# Recognizing a strand edge and its neighbouring helix on SecB

The edge of a β-strand offers backbone hydrogen bonds, but water can satisfy these too, so a binder must offer more than the solvent it displaces. At this site on SecB, a protein-export chaperone from Alphaproteobacteria, such an edge lies beside a helix bearing both hydrophobic and charged residues. A 66-residue minibinder must accommodate both surfaces at once. All structures and binding outcomes here are computational predictions, and none has been measured.

Target sequence: MENTQNNNQQPAGIMIHSQYIKDMSLEIPLAPEIFKEMNKNPNVNVDMGMNSKKMEDGNYNVTLTAKMNADIDGKTLFIVELSYAAVVSVNVPEEHLEPVLYIEMPRLLFPFVRSIIANSLSAAGLPPMLLSPVDFVALYNAKKAREAEEAAKKSA

Starting binder: GELWVKFVNYRGYPVTLIYEEKEDGTIWYDLEIEHNGEYIIDEGTAPKSKARNLYKEIADYYIDRL

In the starting model, the binder's first strand pairs with target Val46, Met48 and Met50, while its second and third strands meet the helix around target Leu139 to Arg146. Each design mutates the template, meaning the best binder so far.

## 1. Thr16Ile and Trp28Arg

Binder Thr16, in the second strand, has no steady target contact. Trp28, in the third, rests against target Ala142, Lys143 and Arg146.

The design scores far below the template and yields no reliable bound structure. Arginine plausibly trades broad aromatic packing for repulsion from the basic helix residues, although Thr16Ile may contribute.

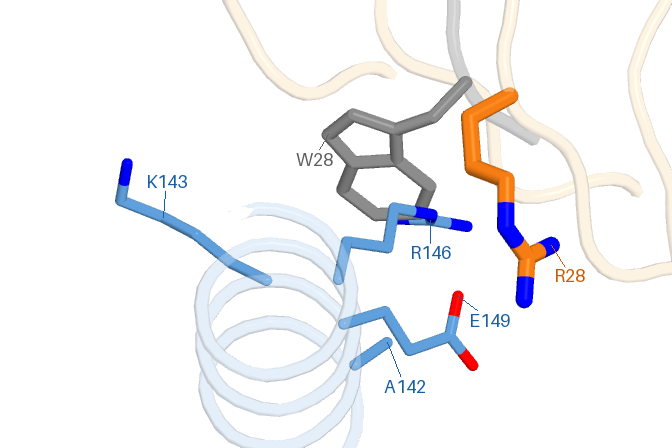
Trp28Arg, with the old side chain in gray, the new in orange, and target Ala142, Lys143, Arg146 and Glu149 in blue. Here and below, any dashes link polar atoms that lie close in one sampled model; some don't hold up in repeat predictions, and the text doesn't count them.

## 2. Val8Phe and Tyr55His

Val8, in the binder's first strand, packs against target Asn45, which Tyr55 of the binder's helix only grazes.

Predicted binding is far weaker, and the binder cannot be placed with confidence. These modest contacts do not explain so large a loss; crowding by phenylalanine or a disturbed binder fold are possibilities.

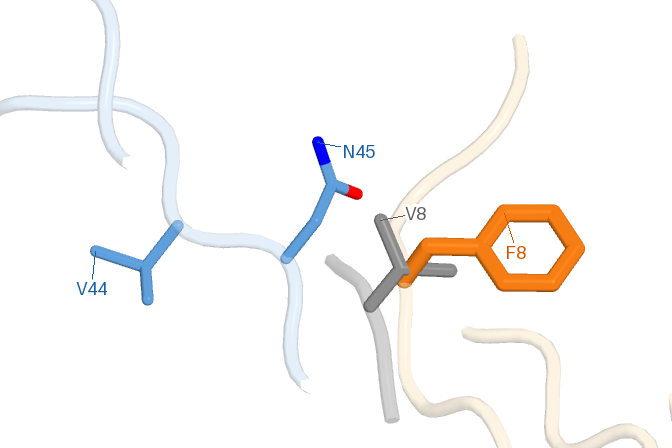
Val8Phe beside target Val44 and Asn45.

## 3. Trp4Leu and Glu43Ala

Binder Trp4 reaches from the first strand across target Asp47, Met48, Gly49, Thr65 and Lys67. Binder Glu43, in the fourth strand, lies near the like charge of target Glu149.

This design scores far below the template, with no dependable pose. Glycine leaves room on a sheet's surface for a flat ring, and leucine probably covers that space poorly. Neither mutation is tested alone, however.

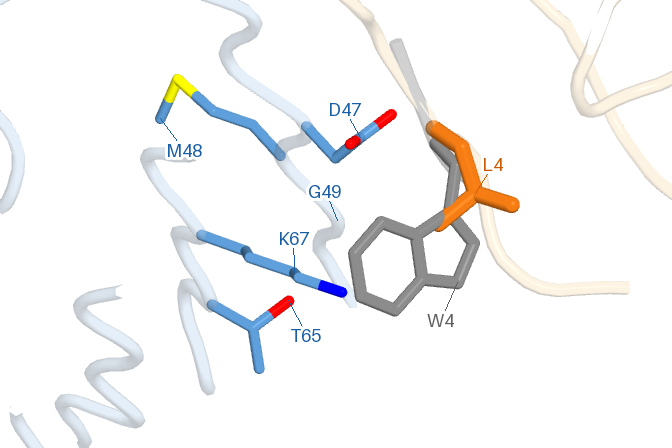
Trp4Leu with target Asp47, Gly49, Thr65 and Lys67.

## 4. Phe7Leu and Tyr19Val

Binder Phe7 pairs its backbone with target Val46 and packs against Val46 and Val134. Binder Tyr19, in the second strand, brushes target Asp47.

The design is predicted to bind far more weakly, and its placement is uncertain. Shrinking both aromatic residues may remove packing at the interface and within the binder itself.

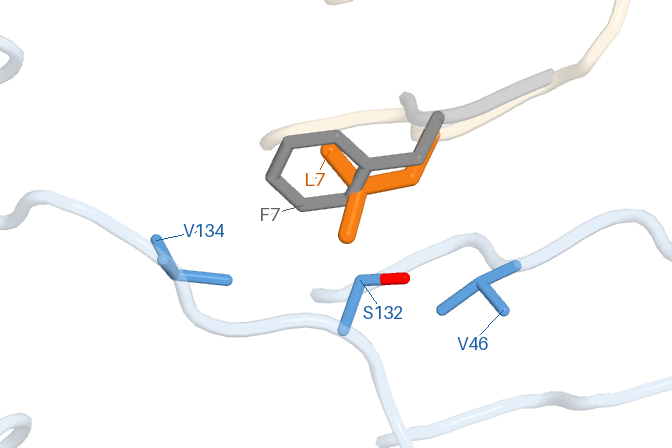
Phe7Leu near target Val46, Ser132 and Val134.

## 5. Trp4Gln and Trp28Lys

Binder Trp4 covers the sheet around target Gly49, and binder Trp28 covers the helix around target Lys143.

The result scores far below the template, and no credible complex emerges. Flexible polar chains presumably cannot replace the broad surfaces of these rings, though the loss cannot be divided between them.

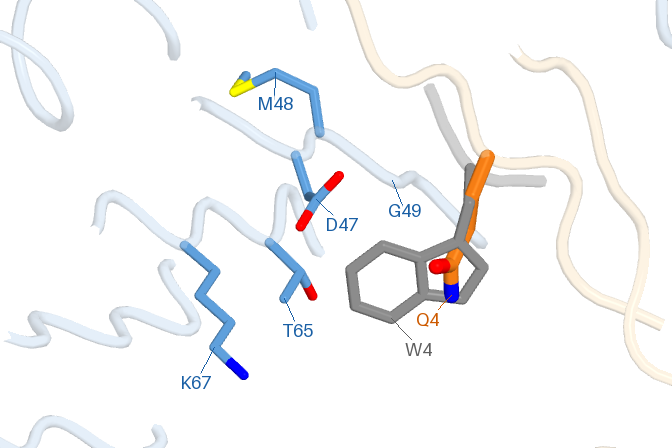
Trp4Gln with target Asp47, Gly49, Thr65 and Lys67.

## 6. Val5Asn and Trp28Asp

Binder Val5 pairs with the backbone of target Met48 and contacts Met48 and Leu139. Binder Trp28 lies along target Ala142, Lys143 and Arg146.

Again the predicted binding is far weaker, with no trustworthy pose. Asparagine may be costly to bury among hydrophobic residues. Aspartate complements the nearby positive charges yet does not rescue the design, consistent with position 28 needing packing more than charge.

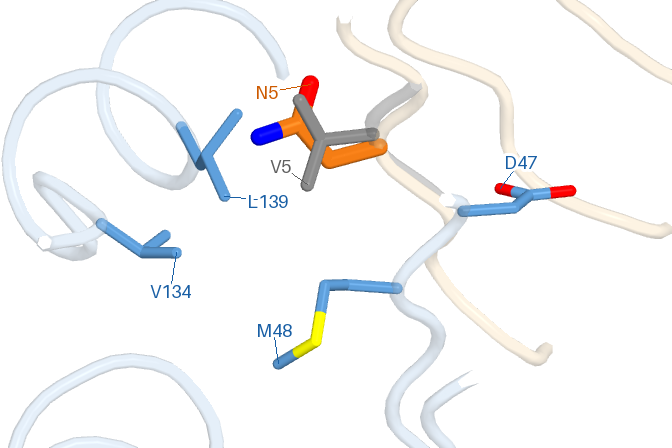
Val5Asn among target Asp47, Met48, Val134 and Leu139.

## 7. Val5Tyr and Lys6Tyr

Binder Val5 faces target Met48 and Leu139. Its neighbour Lys6 forms a salt bridge with target Asp47 and a hydrogen bond with target Asn45.

The double tyrosine design scores far below the template and has no well-defined binding mode. A bulky ring at position 5 could hold the paired strands apart, though Lys6Tyr may share responsibility.

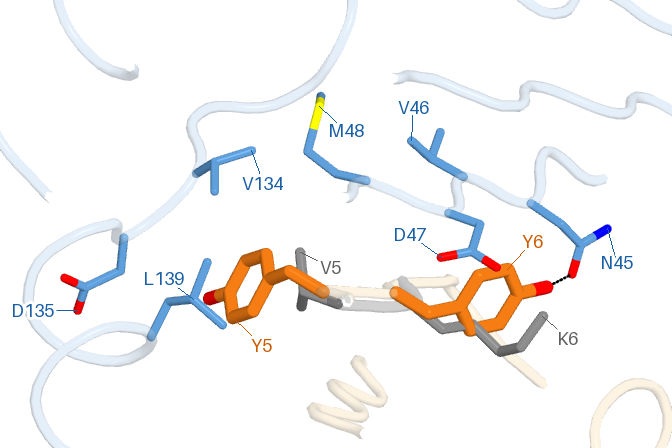
Val5Tyr and Lys6Tyr with target Asn45, Asp47, Met48 and Leu139.

## 8. Glu2Leu and Lys6Pro

Binder Glu2, at the start of the first strand, hydrogen-bonds to target Asn51, while binder Lys6 engages target Asn45 and Asp47.

Binding is predicted to be far weaker, and the complex is not reliably modelled. Proline is the likelier cause, since it lacks an amide hydrogen and restricts the backbone in the middle of the pairing strand.

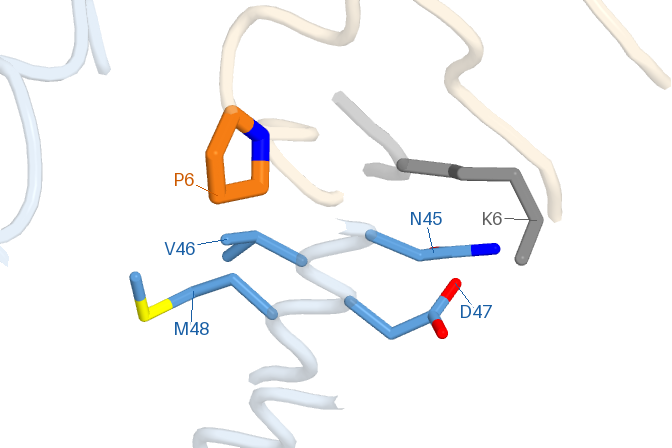
Lys6Pro, superimposed on the template's pose, beside target Asn45 through Met48.

## 9. Glu2Trp and Thr45Tyr

Binder Glu2 touches only target Asn51, and binder Thr45, in the fourth strand, has no consistent partner on the target.

The design scores above the template and replaces it. Trp2 spreads over target Gly49, Met50, Asn51, Thr63 and Thr65, while Tyr45 meets target Glu150. Binder Glu43 gains a salt bridge to target Arg146, and binder Lys6 loses its hydrogen bond to target Asn45. Added aromatic coverage probably outweighs the lost hydrogen bonds, although neither ring can be credited alone.

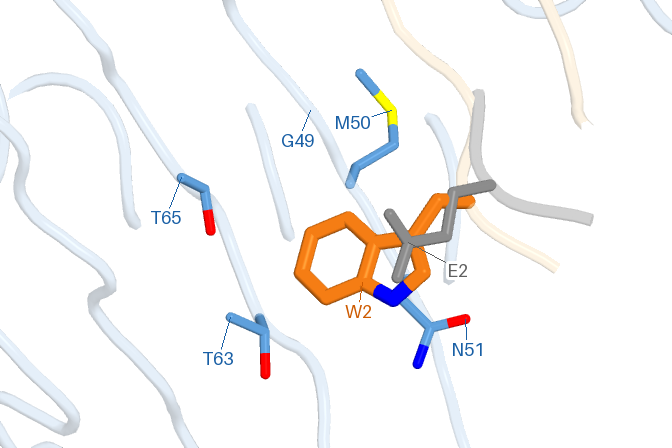
Glu2Trp over target Gly49, Met50, Asn51, Thr63 and Thr65.

## 10. Lys6Ala and Phe7Tyr

Binder Lys6 still forms its salt bridge with target Asp47, and binder Phe7 contacts target Val46 and Val134.

Predicted to bind more tightly, this design becomes the template. Ala6 only skims the target, and Tyr7 keeps its backbone pairing and packing with Val46 but leaves Val134. A backbone hydrogen bond now joins binder Asn9 to target Asn45, while binder Leu3 loses contact with target Lys143. The salt bridge appears dispensable, and the gain may come from bonding further along the strand edge.

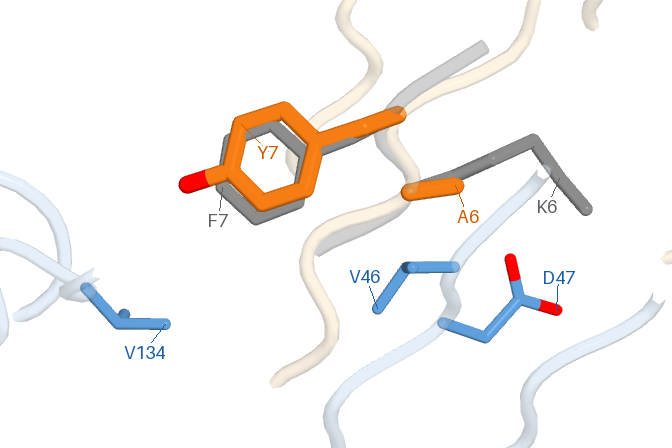
Phe7Tyr and Lys6Ala beside target Val46, Asp47 and Val134.

## 11. Trp2Tyr and Trp4Tyr

Binder Trp2 and Trp4 both touch target Gly49 and Thr65, together covering the sheet from target Asp47 to Asn51.

The design scores far below the template, without a convincing bound arrangement. Aromatic character alone seems insufficient: the larger indole surface probably matters at one or both positions.

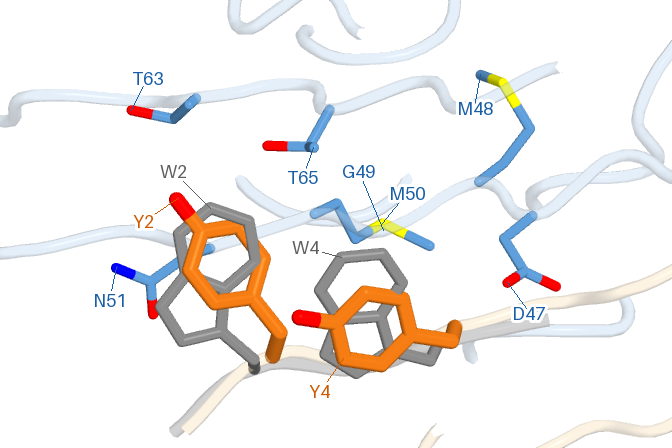
Trp2Tyr and Trp4Tyr over target Asp47 through Asn51, Thr63 and Thr65.

## 12. Tyr7Phe and Arg52Ala

Binder Tyr7 pairs with target Val46. Arg52, in the binder's helix, sits near the like charge of target Lys67.

The design scores about level with the template, which is retained. Phe7 regains target Val134, Ala52 makes no steady contact, and binder Leu3 takes over from Glu20 in packing against target Lys143. Unless their effects cancel, neither the hydroxyl nor the arginine seems important here.

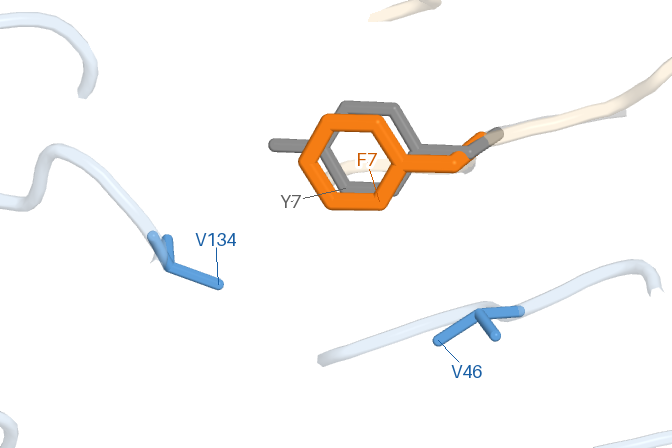
Tyr7Phe with target Val46 and Val134.

## 13. Trp2Asn and Tyr7Phe

Binder Trp2 spans target Gly49 to Asn51, Thr63 and Thr65, while binder Tyr7 lies against target Val46.

Weaker binding is predicted. Asn2 hydrogen-bonds to target Asn51 but abandons the rest of that patch. Phe7 keeps the backbone pairing and touches target Val134, and binder Asp30 loses a salt bridge to target Arg146. Because design 12 tolerates Tyr7Phe, the missing indole is the more likely cause.

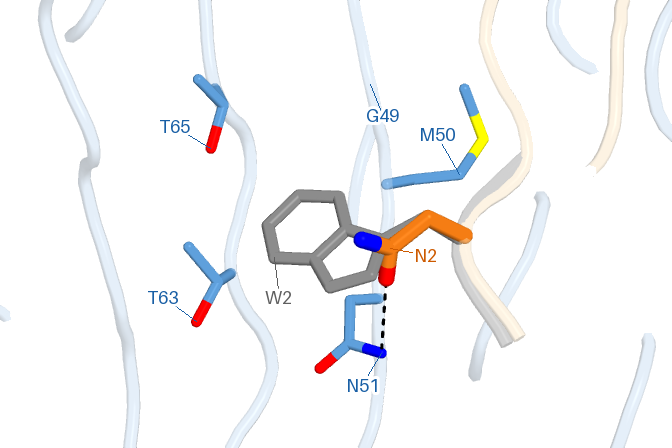
Trp2Asn near target Gly49, Asn51, Thr63 and Thr65.

## 14. Val8Leu and Glu43Lys

Binder Val8 contacts target Asn45. Binder Glu43 forms a salt bridge with target Arg146 but also lies close to target Glu149.

This design scores above the template, and both mutations are carried forward. Leu8 stays against Asn45, and Lys43 scarcely reaches Arg146. Binder Gly44 gains a backbone hydrogen bond to that arginine, and binder Leu3 and Arg52 gain packing against target Lys143 and Asp47, respectively. Binder Tyr7 loses its packing with target Val46. Relief of repulsion near Glu149 may help, as may a small resettling of the interface, but the mutations are not separated.

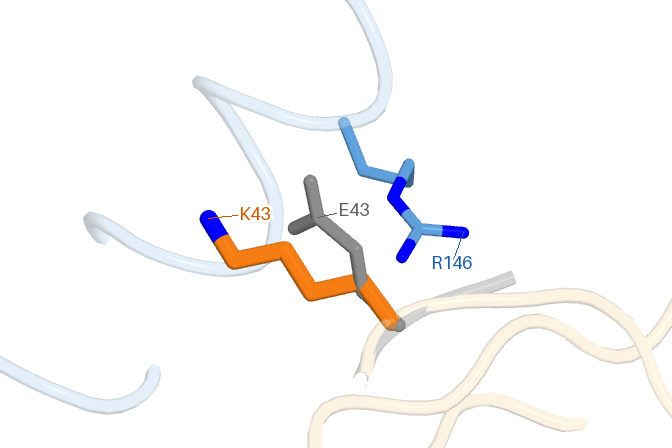
Glu43Lys beside target Arg146.

## 15. Trp2Tyr and Tyr7Lys

Binder Trp2 covers the patch from target Gly49 across to Thr63, whereas binder Tyr7 now holds target Val46 only through its backbone.

The design is predicted to bind more weakly. Lys7 preserves the pairing, and Tyr2 hydrogen-bonds to target Thr65 but misses Thr63. Polar contacts appear elsewhere, while binder Leu3 and Ile18 part from target Tyr102 and Ala142, respectively. The new polar bonds apparently fail to repay the lost packing, and either mutation could be responsible.

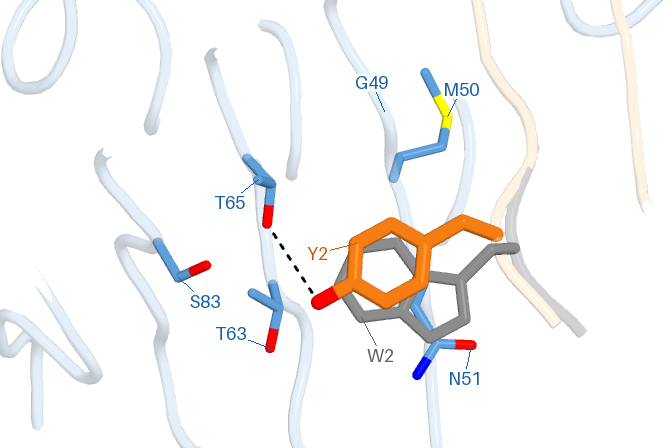
Trp2Tyr with target Gly49, Asn51, Thr63 and Thr65.

## 16. Val5Ala and Ile18Phe

Binder Val5 and Ile18, on the first and second strands, both touch target Leu139, and Ile18 also meets target Ala142.

The combination scores below the template. Both positions keep these contacts, and Phe18 adds target Ala138, but binder Tyr29 and Asp30 lose their bonds to target Arg146. Redistributing hydrophobic bulk may shift the binder's sheet against the helix.

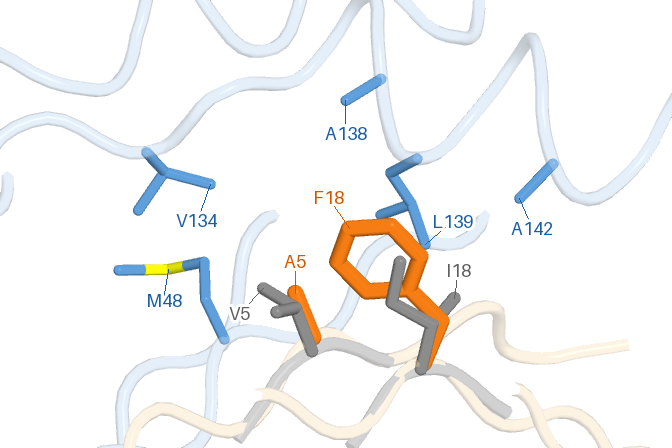
Val5Ala and Ile18Phe among target Met48, Ala138, Leu139 and Ala142.

## 17. Trp2Gln and Trp4Phe

Binder Trp2 and Trp4 reach across the target's edge strand to Thr63, Thr65 and Lys67 on the strand beyond.

Predicted binding is weaker, so the template stands. Gln2 touches only target Asn51, and Phe4 only target Met48 and Gly49. Backbone hydrogen bonds from binder Gly1 to target Asn51 and from binder Tyr29 to target Arg146 also disappear, though other polar contacts form. Reduced coverage of the sheet is the probable explanation.

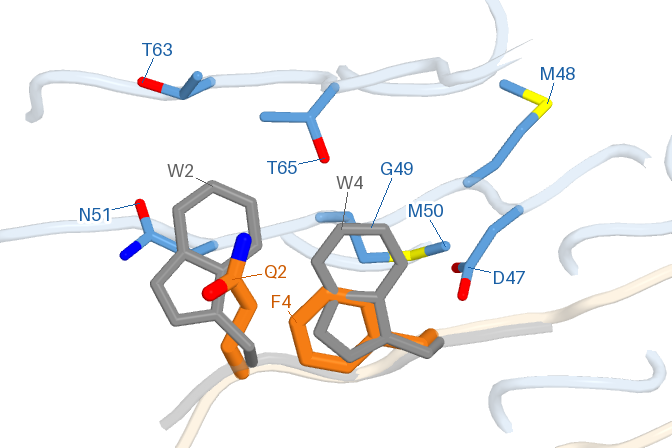
Trp2Gln and Trp4Phe over target Asp47 through Asn51, Thr63 and Thr65.

## What SecB asks of a binder

Design 14 is the best overall and scores far above the starting binder, with a confidently predicted interface. It carries Glu2Trp, Lys6Ala, Phe7Tyr, Val8Leu, Glu43Lys and Thr45Tyr.

Final binder: GWLWVAYLNYRGYPVTLIYEEKEDGTIWYDLEIEHNGEYIIDKGYAPKSKARNLYKEIADYYIDRL

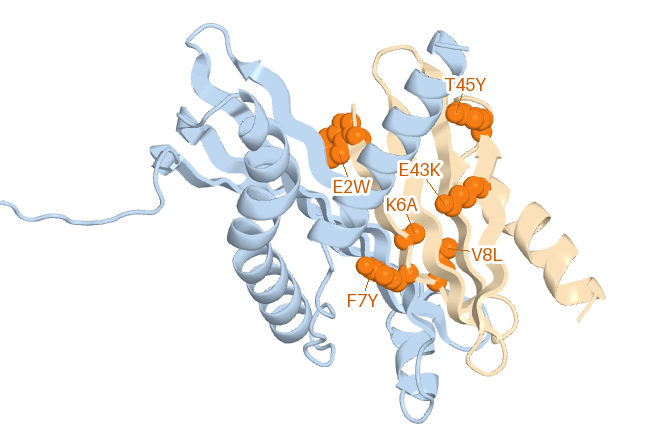
The final complex, with SecB in pale blue, the binder in pale orange, and side chains that differ from the start as orange spheres.

The predictions favor a regular first strand that pairs binder positions 3, 5 and 7 with target Met50, Met48 and Val46. On one face, they favor tryptophans at positions 2 and 4, covering the sheet around target Gly49. On the other, the best design sets aliphatic Leu3, Val5 and Ile18 against target Leu139, with Trp28 along the helix. Position 7 accepts phenylalanine or tyrosine, and position 8 valine or leucine.

At the rim, the favored arrangement has binder Tyr29, Asp30 and Gly44 bonding to target Arg146, and binder Tyr45 meeting target Glu150. Salt bridges from binder positions 6 and 43 appear expendable.

Because the mutations come in pairs, rules for single positions remain inferences. With that caution, the predictions favor keeping proline out of the pairing strand, retaining a compact, branched hydrophobic residue at position 5, and avoiding smaller or more polar replacements for the tryptophans at positions 2, 4 and 28.